The binder covers a patch of the DNA primase/polymerase bifunctional N-terminal domain-containing protein from an unclassified Methanothrix. Here a helix and neighbouring strands present a cluster of hydrophobic side chains, bordered by a long loop with backbone available for hydrogen bonding.

Target sequence: MFSPESIPFELKALDQWCVYRLEEINGQRTKVPYQLNGQRASSTDPKTWTSFNAALAAYQDLEGYDGICVMLTVENGIVFIDLDDSMEDDGTIKPWALEIVKNFNSYTERSQSGRGLHILIRATKPGPRCRSSKYPHPIEIYSHFRQCCLTGDLVVF

Starting minibinder, 87 residues: MNLKGNAESAFVEGKKLILIVKIGAVKITIEVKVKEEDIEKYKKLVKKYNAEDISIELNDEKLKVTFGKDEIVEFPAEDYSVNIEPD

Predicted starting complex, target first:
């Protein structure tokens, strides 16, 4: 499942990484990012970010973290598409999500929970809206100020 | 990134060729800066072909646009921008 070697080099080269814990906040499991010194990290404060190798080592070698995330900025020119609830329990991709994944034909991974998919694309996001009001499936699109919790668990066709 | 698809719409606006692709709830707008001498050529091409007959192949290095079966045009990455947003 977790396969950090498969994460694209251009993301690994960014010094914009954190670890995260799954924490219950108001009855919901939330991915909370942390600095390696144990303080909270922020998707809007670059001083709270570290290198890929340091975040990975902390996740792999220390107890209490549930994964790693990269904090995207507008300058990176990368768009993150989150296809929530896109996987069946048997590991197959739901038809609506498969259409999207195949048409983008871009870096695609399974989420930490195994129930969703992440797509990364070189592009710009021109407006602030992150969700479609017309589409019945849970899709979110981000370019910055968002933790992108990555697994490297590639989807290959 | 390797995007392949057909245009939802295509038009010329000023000195730009605008290509719109929709995939599910995702709208992709590609804005191509074209040479002034080619503006009328692209106006004729987008008028001649329905958007569904305009195919788009986009990777990290270039954009390839095929108008029907007749005209293939390639643009280097510095000549266009790719914008992605919720539809």
């Amino acid at each position: 499942m977790f396969s950090p070697e498969s994460i694209p080099f251009e993301l690994k080269a960014l010094d914009q990484w954190c670890v995260y814990r799954l924490e219950e906040i108001n009855g919901q499991r939330t991915k909370v990012p942390y600095q390696l010194n144990g303080q909270r990290a922020s998707s809007t404060d670059p001083k709270t970010w570290t290198s890929f190798n340091a975040a990975l080592a902390a996740y792999q070698d220390l107890e209490g973290y549930d994964g790693i995330c990269v904090m995207l900025t507008v300058e990176n020119g990368i768009v993150f598409i989150d296809l929530d609830d896109s996987m069946e329990d048997d590991g197959t991709i739901k038809p609506w999500a498969l259409e999207i994944v195949k048409n983008f034909n871009s870096y695609t991974e399974r989420s930490q929970s195994g129930r969703g998919l992440h797509i990364l694309i070189r592009a710009t996001k021109p407006g602030p809206r992150c969700r479609s009001s017309k589409y019945p499936h849970p899709i979110e699109i981000y370019s910055h100020f968002r933790q992108c919790c990555l697994t490297g668990d590639l989807v290959v066709f | 990134m390797n995007l392949k698809g057909n245009a939802e719409s295509a038009f010329v606006e000023g000195k730009k060729l605008i290509l719109i692709v929709k995939i599910g709830a995702v709208k992709i707008t590609i804005e191509v800066k074209v040479k002034e001498e080619d503006i009328e050529k692209y106006k004729k091409l987008v008028k001649k072909y329905n958007a569904e007959d305009i195919s788009i192949e986009l990777n990290d290095e270039k954009l390839k646009v095929t108008f029907g079966k007749d005209e293939i045009v390639e643009f280097p990455a510095e000549d266009y921008s790719v914008n992605i947003e919720p539809d």

All structures and binding outcomes here come from prediction rather than experiment.

In the starting model, binder I23, V26 and I28 gather around target F104. The binder's last strand follows the target loop: V82 and I84 form backbone hydrogen bonds with target T124, while P86 rests against target residues R129 to S132. Each round alters the best design so far, called the parent.

## Round 1: D87E

Problem: Does a longer acidic side chain help at the binder's C-terminus?

Solution: D87E is expected to bind about as well as the parent, which stays. D87 only grazes target R129 and S132. E87 gains a backbone hydrogen bond to R129, but binder I84 loses contact with target V79, and the two effects may cancel.

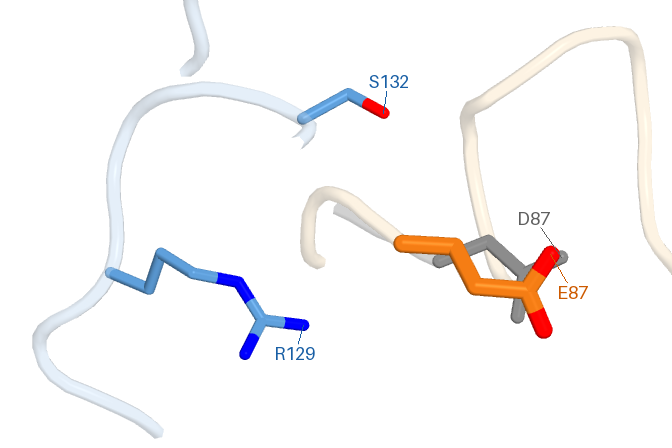
D87E beside target R129 and S132, with the old side chain gray, the new one orange and target residues blue. Each close-up shows one of several predicted models, with close polar atoms joined by dashes; the text counts only contacts that most of the models share.

## Round 2: N2F

Problem: What does an aromatic ring do in the binder's N-terminal loop?

Solution: N2F leaves predicted binding essentially unchanged and is not kept. Both residues lie against target N105, but F2 lacks the backbone hydrogen bond that N2 makes there. That bond appears dispensable.

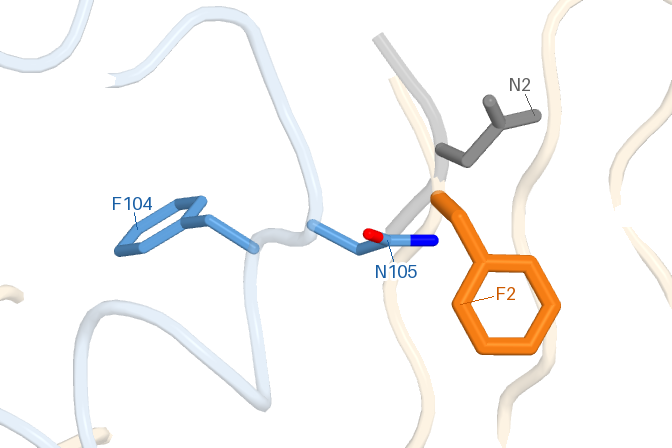
N2F with target F104 and N105.

## Round 3: D87Y

Problem: How does tyrosine compare with aspartate as the binder's last residue?

Solution: D87Y is expected to be a weaker binder, so aspartate stays. The ring merely brushes target S132, S133 and K134, and binder I84 loses target V79. Giving up a negative charge near target R129 may matter, since glutamate is tolerated despite the same loss at V79.

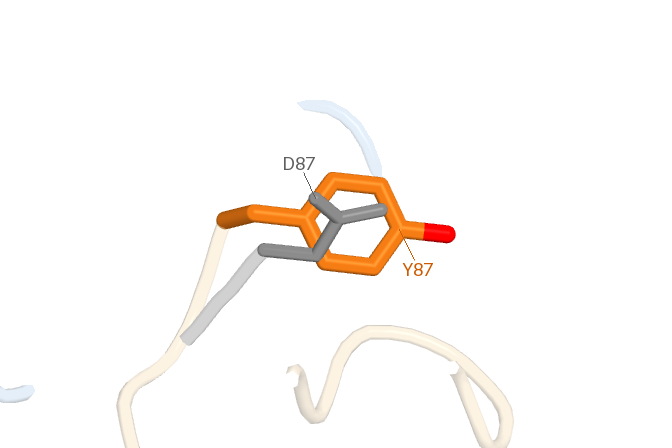
D87Y, with no target residue near enough to draw.

## Round 4: P86W

Problem: What happens when tryptophan replaces the proline in the binder's last strand?

Solution: The prediction for P86W is a weaker binder, and the parent stands. Tryptophan retains proline's neighbours, adds target I139 and hydrogen bonds to the backbone of target R129 and C130. Elsewhere, the binder's N-terminus trades contacts with target N105 for others, and binder V26 loses target F104. Accommodating the large ring may unsettle the rest of the interface.

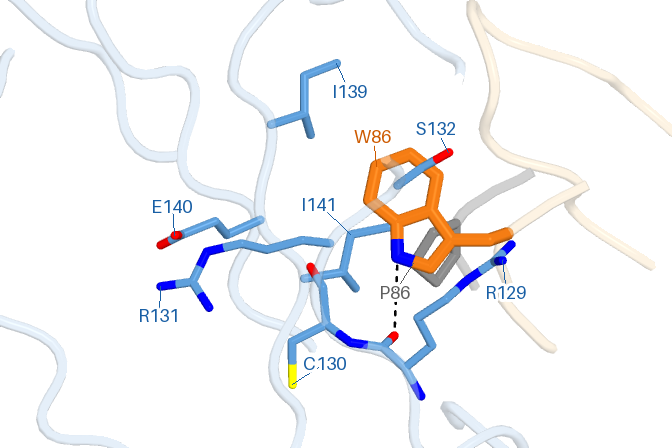
P86W among target R129 to S132 and I139 to I141.

## Round 5: I84R

Problem: Can arginine serve in the middle of that binder strand?

Solution: I84R is expected to be a much weaker binder and is dropped. Isoleucine nestles among target V79, I121 and A123 while its backbone pairs with T124. The arginine variant cannot be placed reliably, so its contacts are unknown. Burying a charge among nonpolar residues is a likely cost.

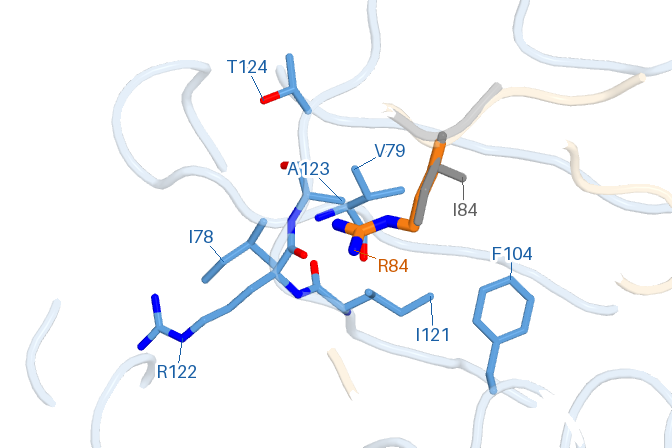
I84R laid onto the parent's pose, near target V79, I121, A123 and T124.

## Round 6: I28K

Problem: How does lysine fare at position 28, in the binder's fourth strand?

Solution: Predicted binding is far weaker with I28K, so isoleucine remains. I28 leans on target F104, whereas the variant yields no trustworthy arrangement of the complex. A charge probably suits this hydrophobic cluster poorly, though it could also disturb the binder's own fold.

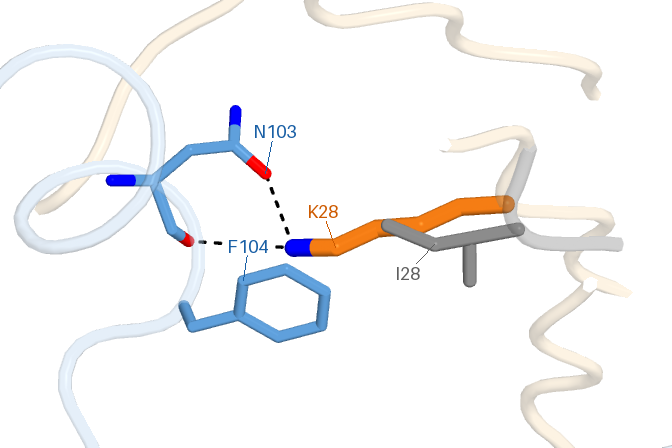
I28K with target N103 and F104.

## Round 7: L3F

Problem: Does a ring in the binder's first strand make a difference beside target F104?

Solution: L3F is expected to be a comparable binder and is not adopted. Leucine's packing against target F104 gives way to a backbone hydrogen bond with that residue, while binder N2 loses its contacts with target N105. It looks like an even trade.

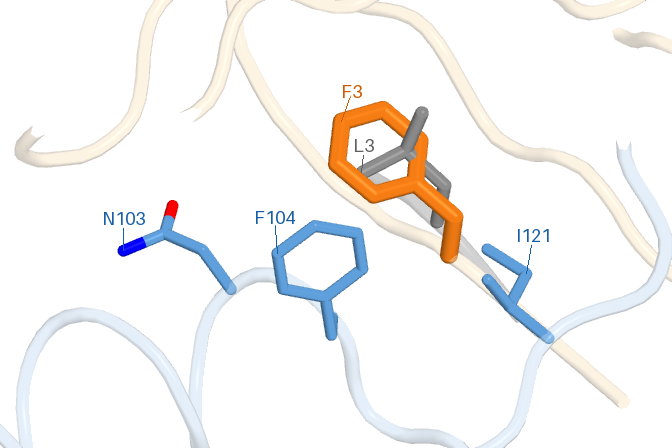
L3F near target N103, F104 and I121.

## Round 8: N83L

Problem: What follows when a polar residue in the binder's last strand becomes leucine?

Solution: N83L is expected to be a stronger binder and becomes the parent. Asparagine contacts target P126, while leucine reaches both T124 and P126. A nonpolar side chain plausibly suits the threonine methyl and proline ring, outweighing the lost contact between binder L3 and target F104.

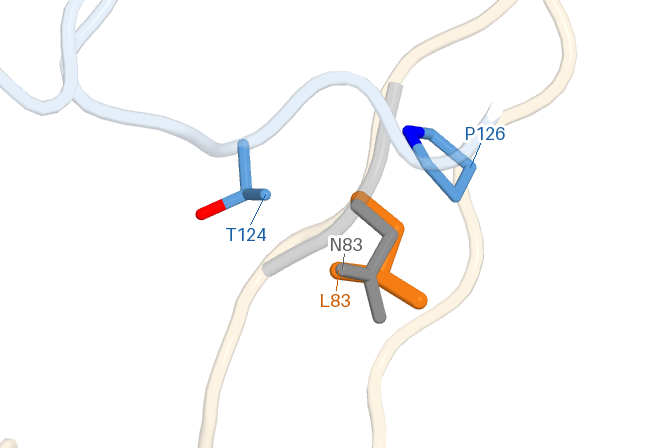
N83L beside target T124 and P126.

## Round 9: V26I

Problem: Does one extra carbon matter at position 26, in the binder's fourth strand?

Solution: V26I gives a stronger predicted binder and is carried forward with N83L. Valine touches target F104 and I141. Isoleucine keeps both and adds I81, I100 and I139. It seems to fill spare hydrophobic space while preserving the beta branching that strands favor.

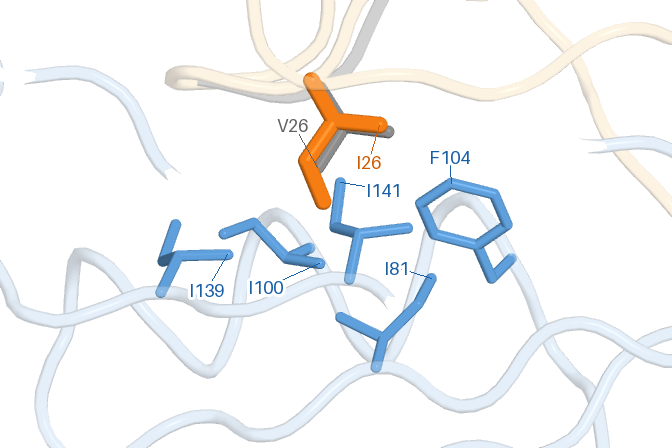
V26I among target I81, I100, F104, I139 and I141.

## Round 10: E57D

Problem: What comes of shortening an acidic side chain in the binder's fifth strand?

Solution: With E57D, expected binding stays level, and the parent is retained. Neither residue makes lasting contact with the target, which probably explains the indifference.

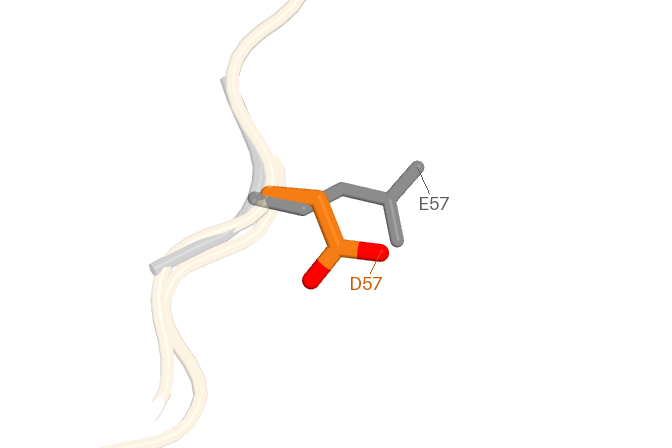
E57D, with no target residue within drawing range.

## Round 11: P86A

Problem: How does a small side chain do at binder position 86?

Solution: A much weaker binder is expected from P86A, and proline stays. Proline fits against target R129, C130, R131 and I141, with a backbone hydrogen bond to R129. Alanine loses that bond and only skims the site. Both proline's bulk and its restraint of the backbone may be needed.

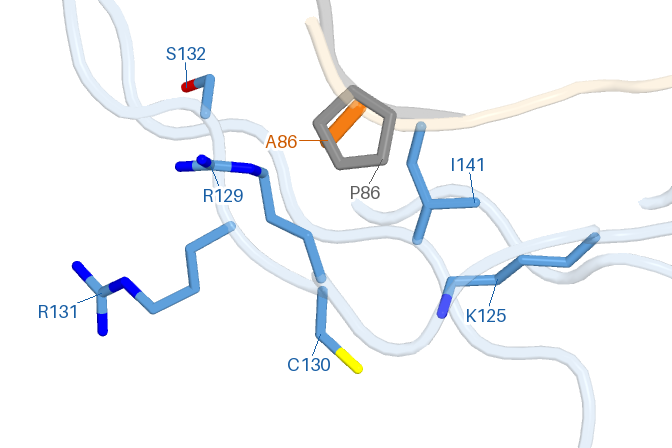
P86A with target K125, R129 to S132 and I141.

## Round 12: L3A

Problem: What if binder L3 is trimmed to alanine?

Solution: L3A is predicted to bind much like the parent and is not kept. In this parent, leucine only brushes target N103. Alanine grazes N103 and F104, and binder N2 stops packing against target N105. With both larger and smaller residues tolerated, this side chain seems to contribute little.

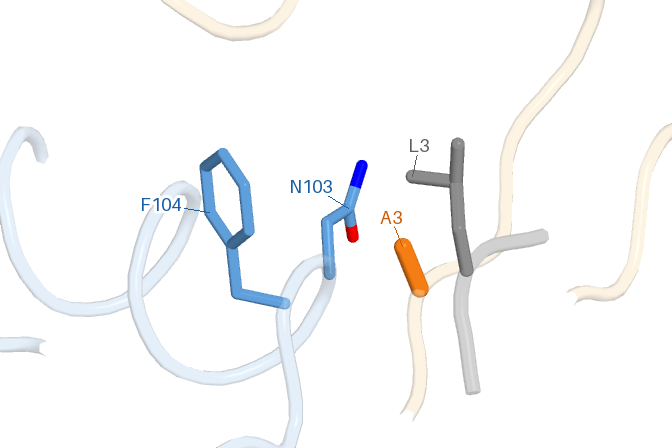
L3A near target N103 and F104.

## Round 13: P86Q

Problem: Does a flexible, polar side chain suit binder position 86?

Solution: P86Q is expected to be a far weaker binder and is discarded. Glutamine hydrogen bonds to the backbone of target C130 and I139 and contacts R131, S132 and I141, but gives up proline's hold on R129. Like tryptophan, it adds hydrogen bonds without benefit, suggesting that proline's compact, rigid shape matters more.

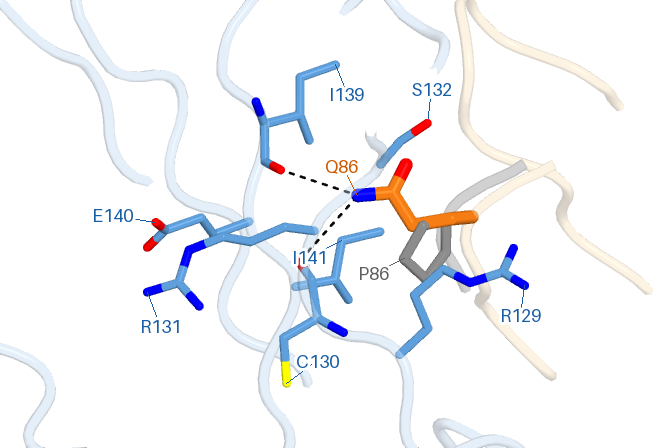
P86Q among target R129 to S132 and I139 to I141.

## Round 14: L83I

Problem: Does moving the side-chain branch matter at binder position 83?

Solution: L83I comes out as a weaker predicted binder, so leucine is retained. Isoleucine still meets target P126 but no longer reaches T124, and binder E85 also loses P126. Asparagine likewise misses T124, so leucine's advantage may lie in shape as well as hydrophobicity.

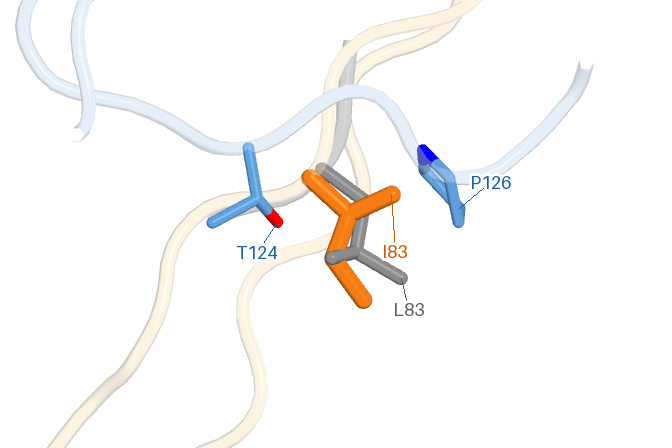
L83I beside target T124 and P126.

## Round 15: G5H

Problem: What does histidine do in place of glycine in the binder's first strand?

Solution: G5H is expected to be a much stronger binder and joins N83L/V26I in the parent. Glycine has no stable target contact, and histidine only lightly touches target N103. The contacts do not explain so large a gain. Replacing a flexible glycine might steady the strand.

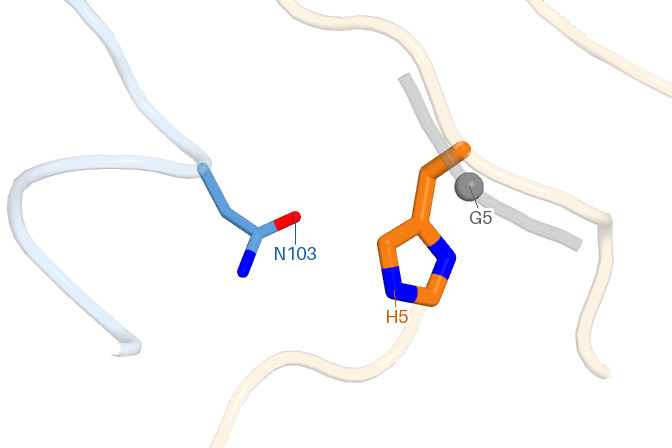
G5H with target N103.

## Round 16: I28F

Problem: How does a larger hydrophobic residue fare at binder position 28?

Solution: Expected binding is much weaker with I28F, and the parent stands. Phenylalanine keeps target F104 and adds I121. However, binder M1 loses its packing against F104, binder N2 loses its backbone hydrogen bond to it, and binder I26 loses target I100. The ring probably crowds its neighbours.

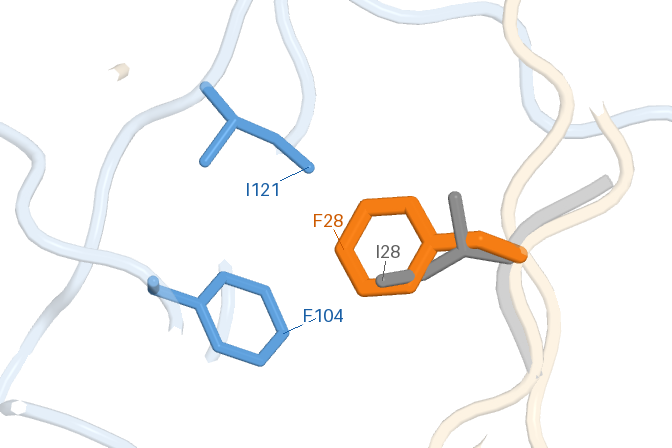
I28F beside target F104 and I121.

## The final design

The best design carries G5H/V26I/N83L. It is expected to be a much stronger binder than the start, and its interface is modelled with confidence.

Final sequence: MNLKHNAESAFVEGKKLILIVKIGAIKITIEVKVKEEDIEKYKKLVKKYNAEDISIELNDEKLKVTFGKDEIVEFPAEDYSVLIEPD

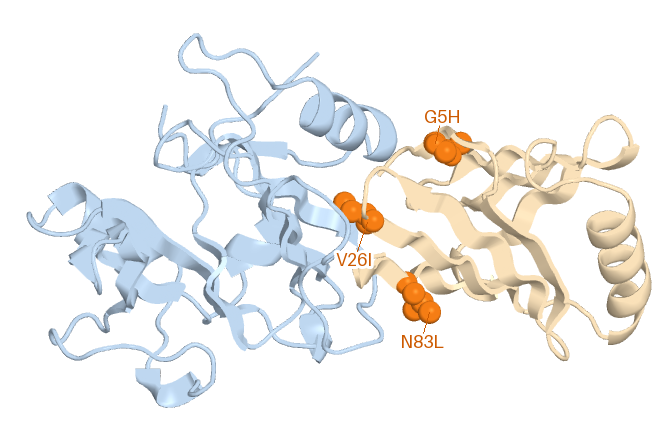
The final complex, with the target pale blue, the binder pale orange and the G5H/V26I/N83L side chains as orange spheres.

## What this target wants

The predictions favor closely fitted aliphatic side chains around target F104, supplied by binder I23, I26 and I28. Isoleucine does better than valine at 26, and much better than lysine or phenylalanine at 28. Position 23 is untested.

Along the target loop, they favor a binder strand whose V82 and I84 pair with the backbone of target T124. Leucine at 83 spans target T124 and P126, isoleucine at 84 reaches the hydrophobic cluster, and proline at 86 outperforms all three alternatives tried. Histidine is also strongly preferred to glycine at binder position 5, for uncertain reasons.

Binder positions 2, 3 and 57 tolerate the changes tried, and 87 accepts either acid but fares worse with tyrosine. The models argue against positive charges at 28 and 84, large rings at 28 and 86, and trading proline's fit for extra hydrogen bonds.